The target is a GyrI-like domain-containing protein from Bacillales. Its binding site spans helices, strands and loops, and presents a mix of aromatic, aliphatic and charged side chains.

Target sequence: MIEERETMEARIIEKQAFNVVGMTLETLLRDEREQRNIPKLFETFEQRITEVKNRKNDHSIGIFIDPPNYNHETDKFRWIAGVEVLNGNDIPDGMELYTFPANAYVCTTYKGPSDATYRAYDFLYKWVNESEDYELADTYGIEQYLGSDEAGTQFMDLMFPVKIIKG

The starting design is a 73-residue minibinder with three helices: MSDSEDEEWSFEEILDIIEEREKEVKNGDDGFSERELRRLYKAMMKFKEDNIHLRHLLRLFYRLLRLLRRRRR

The two are predicted to dock like this:
């Protein structure tokens, strides 16, 4: 048996300001661990994605947003399940528009089992931690879902906003 | 007190350890060693947990590491 290890690589990309239409929730981590509402949020949005007629593409996205100085015992965090849109028109009932600024991002493409996407987080957080040139620009991050193959292998882009460390 | 390996820490215990250590570093206490950091990381990577939950451990862990680097500058 030959084992091949896939090597994740980091890349810097520039993204313009963009718009997302979708659904959101805020939760304490302990509540989410008990109630598992984040998976339900994504399932509900995926069932309704075709209602978003001005989609820029058909790849749904997940965006987590942590508050500044996040403390897991006291602070809620947010997820958005949505899709990028060309403009803010025609928002379906029960959905909202979210806007994000232009930023540089560090990005990696994950390929692997759906239950191991934490490896992409470990990789990118480590990359930022070790970087002498970049630091996180904000406390949100973007998962873009690229689909899966016949074997169930998941493809996902993970990106964190970054900025150059001033000397 | 901590004679055992760390293999039995719960998810919540690791979260609490990381955040407590973060408070200690912010208050000027730097008694957190490289060996302790490696133990925490190994314990985190043993979990079979939901990816949503593991993101939080990883984020907080690397946030702690970043504070330690800045303090040593």
């Amino acid at each position: 048996m030959i084992e091949e290890r896939e090597t994740m690589e980091a890349r810097i990309i520039e993204k313009q300001a963009f718009n997302v239409v979708g659904m959101t929730l805020e939760t304490l981590l302990r509540d989410e661990r008990e109630q598992r509402n984040i998976p339900k949020l994504f399932e509900t949005f995926e069932q309704r994605i075709t209602e978003v007629k001005n989609r820029k593409n058909d790849h749904s996205i997940g965006i987590f947003i942590d508050p500044p100085n996040y403390n897991h015992e006291t602070d809620k965090f947010r997820w958005i399940a949505g899709v990028e849109v060309l403009n803010g028109n025609d928002i379906p009932d029960g959905m909202e528009l979210y806007t994000f600024p232009a930023n540089a991002y560090v990005c990696t493409t994950y390929k692997g089992p759906s239950d191991a996407t934490y490896r992409a987080y470990d990789f990118l957080y480590k990359w930022v931690n070790e970087s002498e040139d970049y630091e996180l620009a904000d406390t949100y991050g973007i998962e873009q879902y690229l689909g899966s193959d016949e074997a169930g292998t998941q493809f996902m882009d993970l990106m964190f906003p970054v900025k150059i460390i001033k000397g | 007190m901590s004679d055992s390996e760390d293999e039995e820490w719960s998810f919540e215990e690791i979260l609490d350890i990381i955040e407590e250590r973060e408070k200690e570093v912010k208050n000027g206490d730097d008694g957190f060693s490289e060996r302790e950091l490696r133990r925490l990381y190994k314990a985190m990577m043993k979990f079979k947990e939901d990816n949503i939950h593991l993101r939080h451990l990883l984020r907080l862990f690397y946030r702690l590491l970043r504070l330690l680097r800045r303090r040593r500058r």

All structures and binding outcomes here are computational estimates, and none has been measured. Each round modifies the current lead, the best design so far, and is compared with it.

Round 1 makes the substitutions E12L, D16E and R55L, and predicted binding moves sharply downward. In helix 3 of the binder, R55 lies against the target's F64 and Y121 and forms a salt bridge with its D66. Leucine reaches target Y118 and Y121 but cannot pair with the acid. In helix 1, L12 gives up a salt bridge to target R33, and E16 loses a hydrogen bond to target H72. The missing polar contacts probably cost more than the new packing returns.

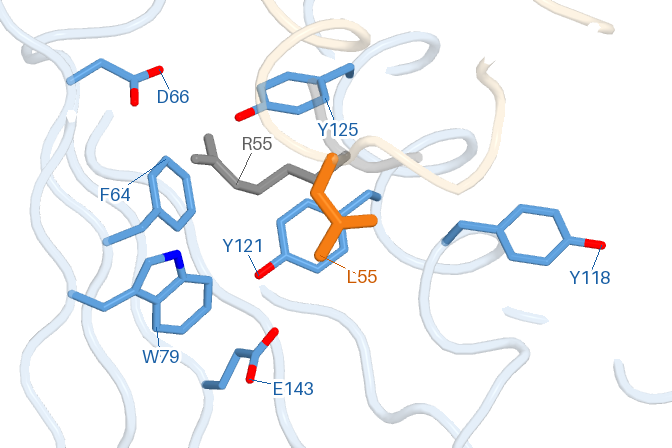
R55L, with the old side chain in gray, the new one in orange, and target residues including F64, D66, Y118 and Y121 in blue. The close-ups each come from a single predicted structure, whose polar contacts are dashed; only those that persist from model to model count as bonds in the text.

Round 2 tries M45N, R55F and Y62Q, and predicted affinity is far lower. The model cannot place this variant reliably, so its contacts are unknown. In the lead, M45 in helix 2 covers target Y118, while Y62 in helix 3 hydrogen-bonds to target D122 and rests against Y125, K126 and N129. Both are replaced along with R55, so no single substitution can be blamed.

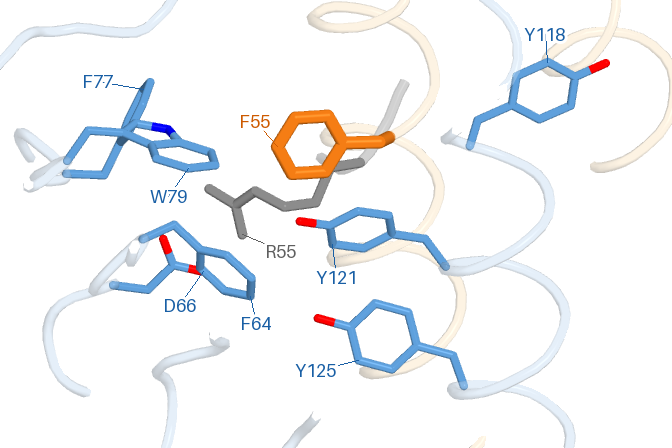
R55F, shown with target F64, D66, F77 and Y121.

In round 3, with L58Q, R59K and L60A in helix 3, predicted binding improves. Q58 stays against target Y121 and D122, reaches Y125, and adds a hydrogen bond to the backbone of Y118, which leucine's side chain cannot make. K59 keeps the arginine's contact with target Y125 and gains salt bridges to D66 and D138. L60 only grazes target Y70, so alanine sacrifices little. The new polar contacts are a plausible source of the gain, though no substitution is tested alone. All three carry forward in the new lead.

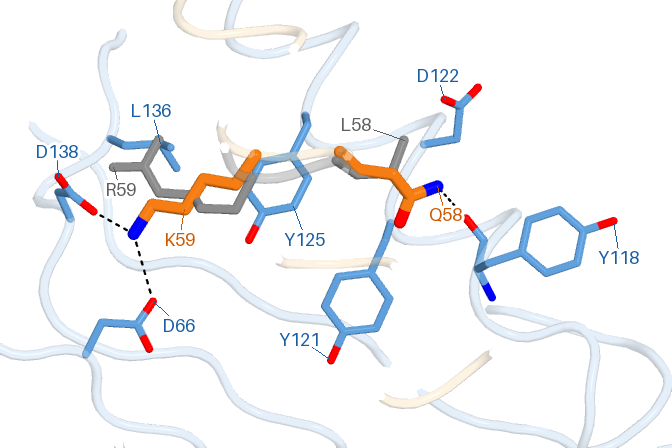
L58Q and R59K, shown with target D66, Y118, Y121, D122, Y125 and D138.

After F11Y, L15W and D16L in round 4, the modelled interface is plausibly less stable. The binder's F11 sits against target L29 and R33, whereas tyrosine retains only L29. W15 meets target H72 just as leucine does, and L16 drops the hydrogen bond to that histidine. The larger side chains in helix 1 find no new partners to offset these losses.

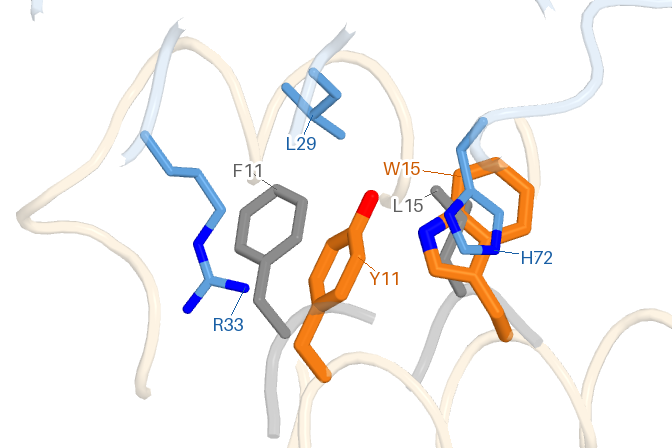
F11Y and L15W, shown with target L29, R33 and H72.

Round 5 brings E19Y, H56F and K59M, and predicted affinity is lowered. M59 still lies along target Y125, but without a charge it forfeits the salt bridges to D66 and D138. F56 keeps the histidine's contacts with target Y70 and F77 while exchanging L29 for D66, a poor partner for a nonpolar ring. Position 19 is marginal before and after. Leaving the target's acids less well paired is a likely cost.

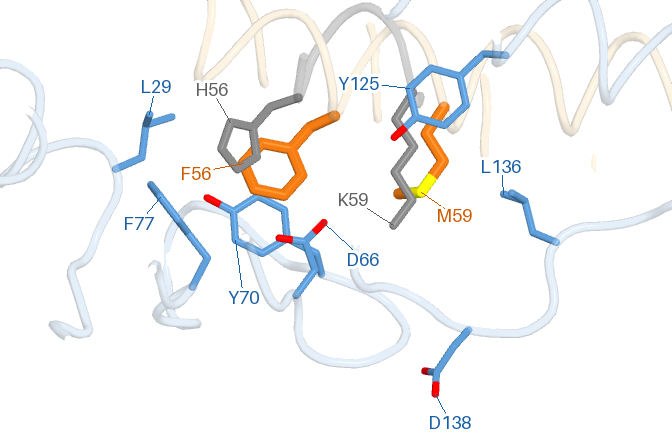
H56F and K59M, shown with target L29, D66, Y70, F77, Y125 and D138.

With K48E, R55M and Y62R in round 6, the model has binding moving steeply downward and finds no dependable arrangement of the complex. The lead's K48, in the loop before helix 3, leans on target Y118. This variant reverses that charge, removes the charge that pairs with target D66, and replaces the ring beside target Y125 and K126. Any of these could contribute.

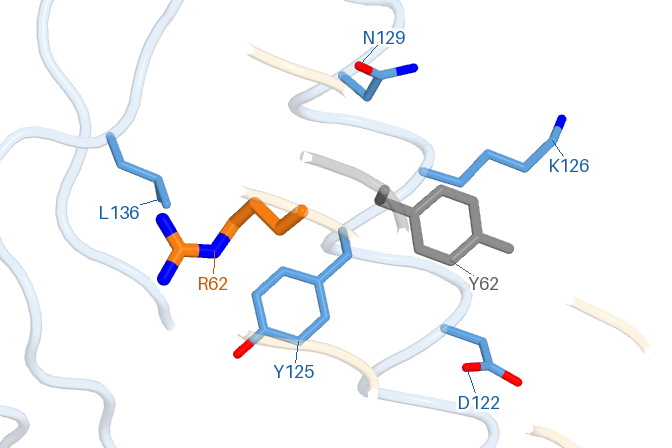
Y62R, shown with target D122, Y125, K126 and N129.

Round 7 tests K48G alone, and computed affinity is lower. Glycine only brushes target D115 and Y118, where lysine lies against the Y118 ring. Nearby, binder D50 loses a salt bridge to target R33, and binder N51 loses contact with D115. Glycine may loosen the loop in this design.

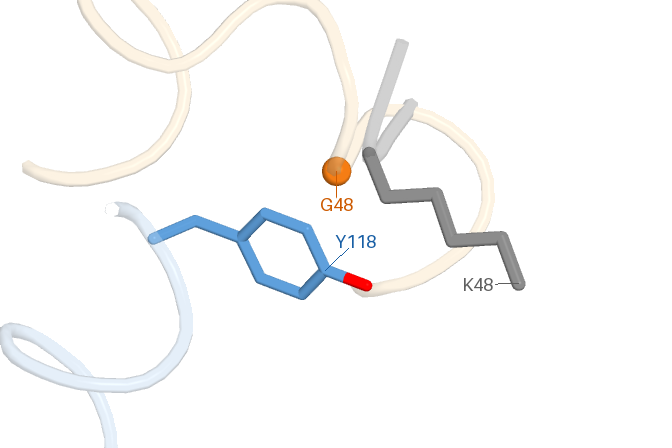
K48G, shown with target Y118.

In round 8, with L15H, N51R and Y62Q, predicted binding worsens. N51, at the start of helix 3, hydrogen-bonds to target T117 and the backbone of Y118. Arginine trades these for a salt bridge to target E143. Q62 remains against target Y125, K126 and N129 but loses the hydrogen bond to D122, and H15 keeps the contact with H72. The new charge pair does not appear to repay the lost hydrogen bonds.

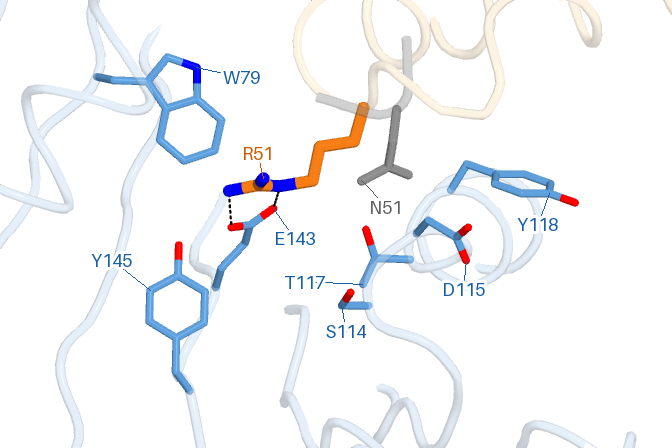
N51R, shown with target D115, T117, Y118 and E143.

After Y41L, N51T and R55W in round 9, the predicted interface is plausibly much less stable, and no convincing bound structure emerges. Leucine cannot reproduce the hydrogen bond from binder Y41 to target D122, threonine shortens the reach of position 51, and tryptophan puts a bulky, uncharged ring where R55 meets target D66. Their separate effects cannot be resolved.

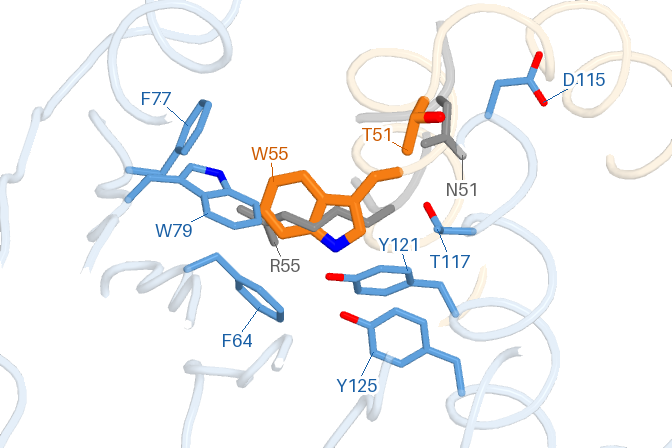
R55W and N51T, shown with target F64, W79, D115, T117 and Y121.

Round 10 introduces L15I, E19K and R55K, and modelled affinity is lowered. K55 preserves the contacts with target F64 and Y121 and the salt bridge to D66. I15 still meets target H72, and K19 gains a hydrogen bond to the backbone of Y70. These contacts do not explain the decline, though binder F11 and D50 both lose touch with target R33. The drop is milder than with uncharged residues at 55, which suggests that the charge matters.

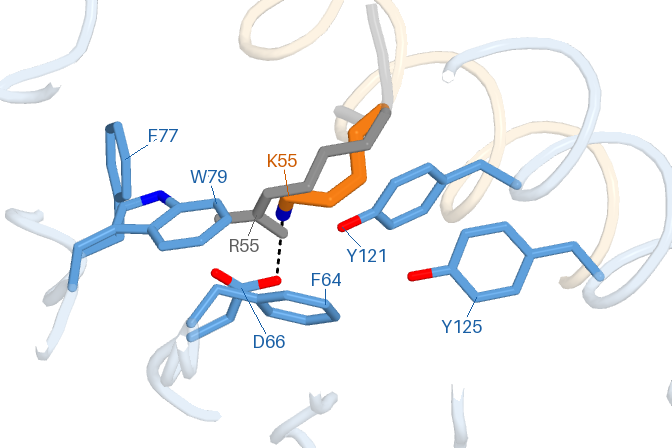
R55K, shown with target F64, D66, Y121 and Y125.

With F11R alone in round 11, predicted binding moves far downward. A ring that covers target L29 and R33 gives way to a positive charge close to R33, and binder H56 also loses its contact with L29. Lost hydrophobic packing and charge repulsion are the likely causes.

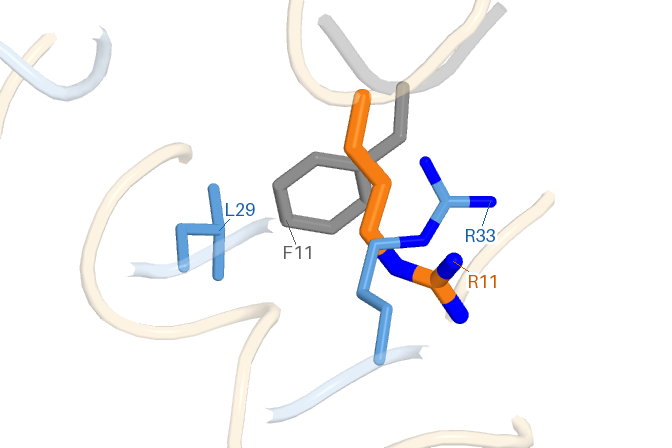
F11R, shown with target L29 and R33.

Round 12 makes the single substitution H53A, and predicted affinity is higher. The histidine, early in helix 3, contacts target L29, E32 and R33, while alanine touches only R33. Its neighbours gain, however: binder N51 hydrogen-bonds to the backbone of target D115, I52 reaches F77, and R55 reaches Y125. Some contacts with target H72 and the bridge from binder D50 to R33 are lost. A small, helix-favoring residue may let helix 3 settle more snugly. H53A carries forward in the new lead.

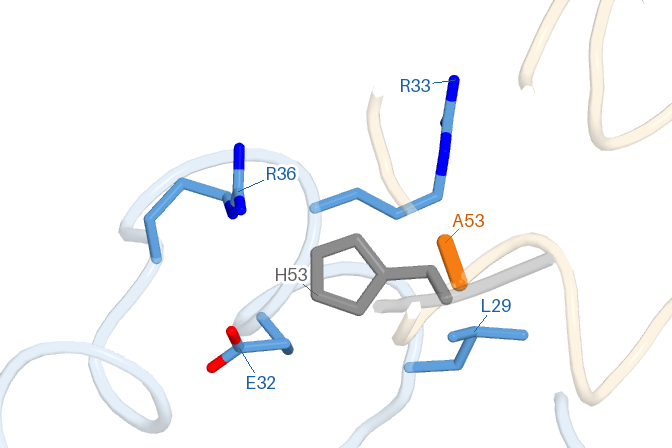
H53A, shown with target L29, E32, R33 and R36.

In round 13, with F11L, D50S and Q58G, predicted binding worsens greatly. L11 retains the contacts with target L29 and R33. S50, however, loses the salt bridge that D50 now makes with target R36. G58 gives up the hydrogen bond to the backbone of target Y118 and most of the packing against Y121 and Y125, and glycine may also weaken the helix. The contacts point toward positions 50 and 58 without isolating either.

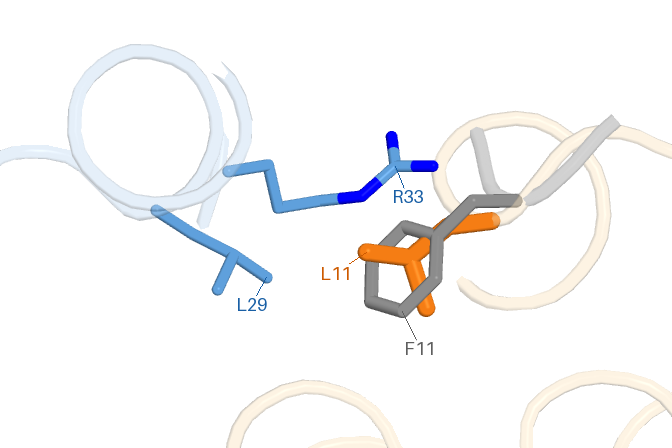
F11L, shown with target L29 and R33.

After E12S, L15N and N51K in round 14, the modelled interface is plausibly as stable as before. S12 removes an acid from the vicinity of target E73, and N15 still meets H72. K51 loses the hydrogen bonds to the backbone of target D115 and Y118, while binder D50 regains its bridge to R33. Gains and losses may cancel, and the lead is unchanged.

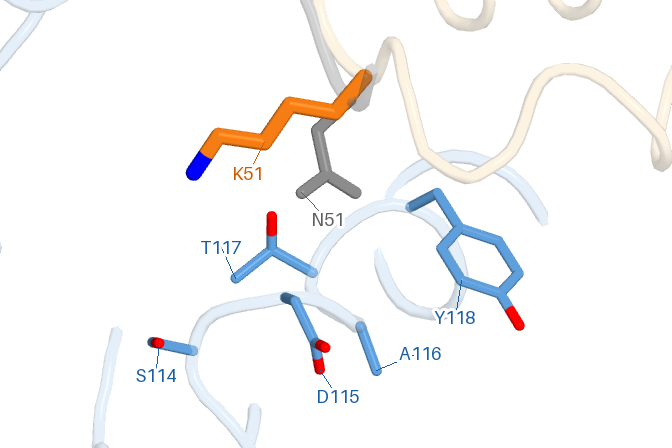
N51K, shown with target S114, D115, T117 and Y118.

Round 15 applies K48G to the lead that now contains A53, and predicted affinity is neither raised nor lowered. As in round 7, the contact with target Y118 fades, but this time binder D50 and N51 keep their partners. The value of K48 seems to depend on its surroundings. The lead keeps the lysine.

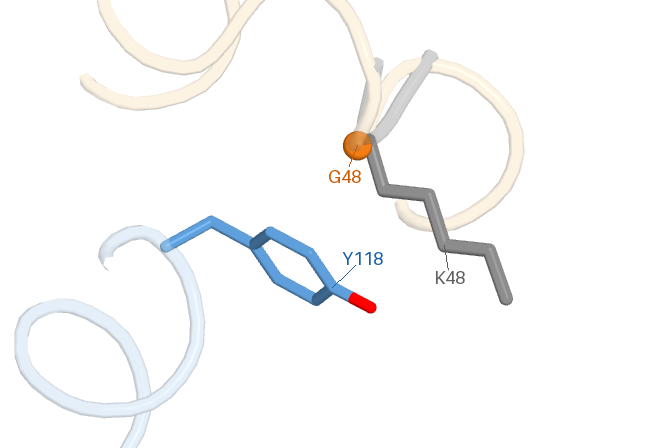
K48G, shown with target Y118.

With K48G, N51Y and R71A in round 16, the model moves binding neither up nor down. G48 again makes only light contact. Y51 replaces the asparagine's backbone hydrogen bonds with packing against target Y118 and Y121, perhaps an even trade on this aromatic surface. Binder position 71 has no persistent contact as either residue. None of these substitutions is kept.

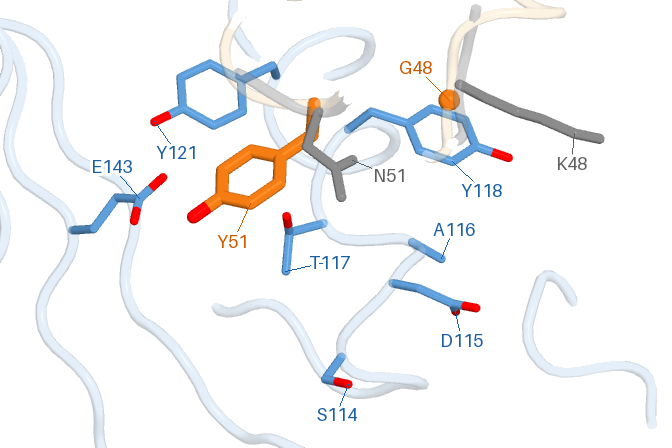
N51Y and K48G, shown with target D115, T117, Y118 and Y121.

The best design overall comes from round 12 and carries H53A, L58Q, R59K and L60A. It is predicted to bind better than the start, and its interface is modelled with confidence.

Final sequence: MSDSEDEEWSFEEILDIIEEREKEVKNGDDGFSERELRRLYKAMMKFKEDNIALRHLQKAFYRLLRLLRRRRR

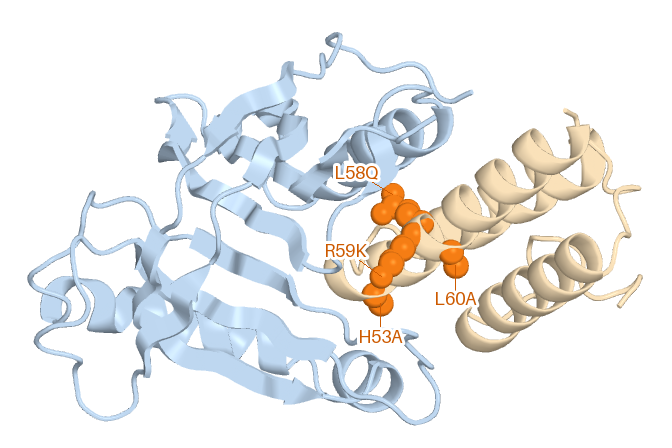
The whole final complex, with the target in pale blue, the binder in pale orange, and side chains that differ from the start as orange spheres.

Against this target, the predictions favor an interface carried by helix 3, with side chains that combine packing and a polar contact. On the binder, that means arginine at 55 and lysine at 59, lying along the target's aromatic rings and pairing with its D66. It also means glutamine at 58 for the backbone of target Y118, tyrosines at 41 and 62 for target D122, and aspartate at 50 for target R36. Binder I52 and H56 cover the patch around target F77. Most of these preferences rest on combined substitutions or modelled contacts alone. Single substitutions support alanine over histidine at 53, and phenylalanine over arginine at 11, facing target L29 and R33.

Binder positions 12, 15, 48, 51 and 71 appear more tolerant in the final design. The predictions argue most clearly against a positive charge at 11 and against uncharged replacements at 55, every one of which appears in a variant with much weaker modelled binding. They also suggest avoiding a neutral residue at 59 and glycine at 58.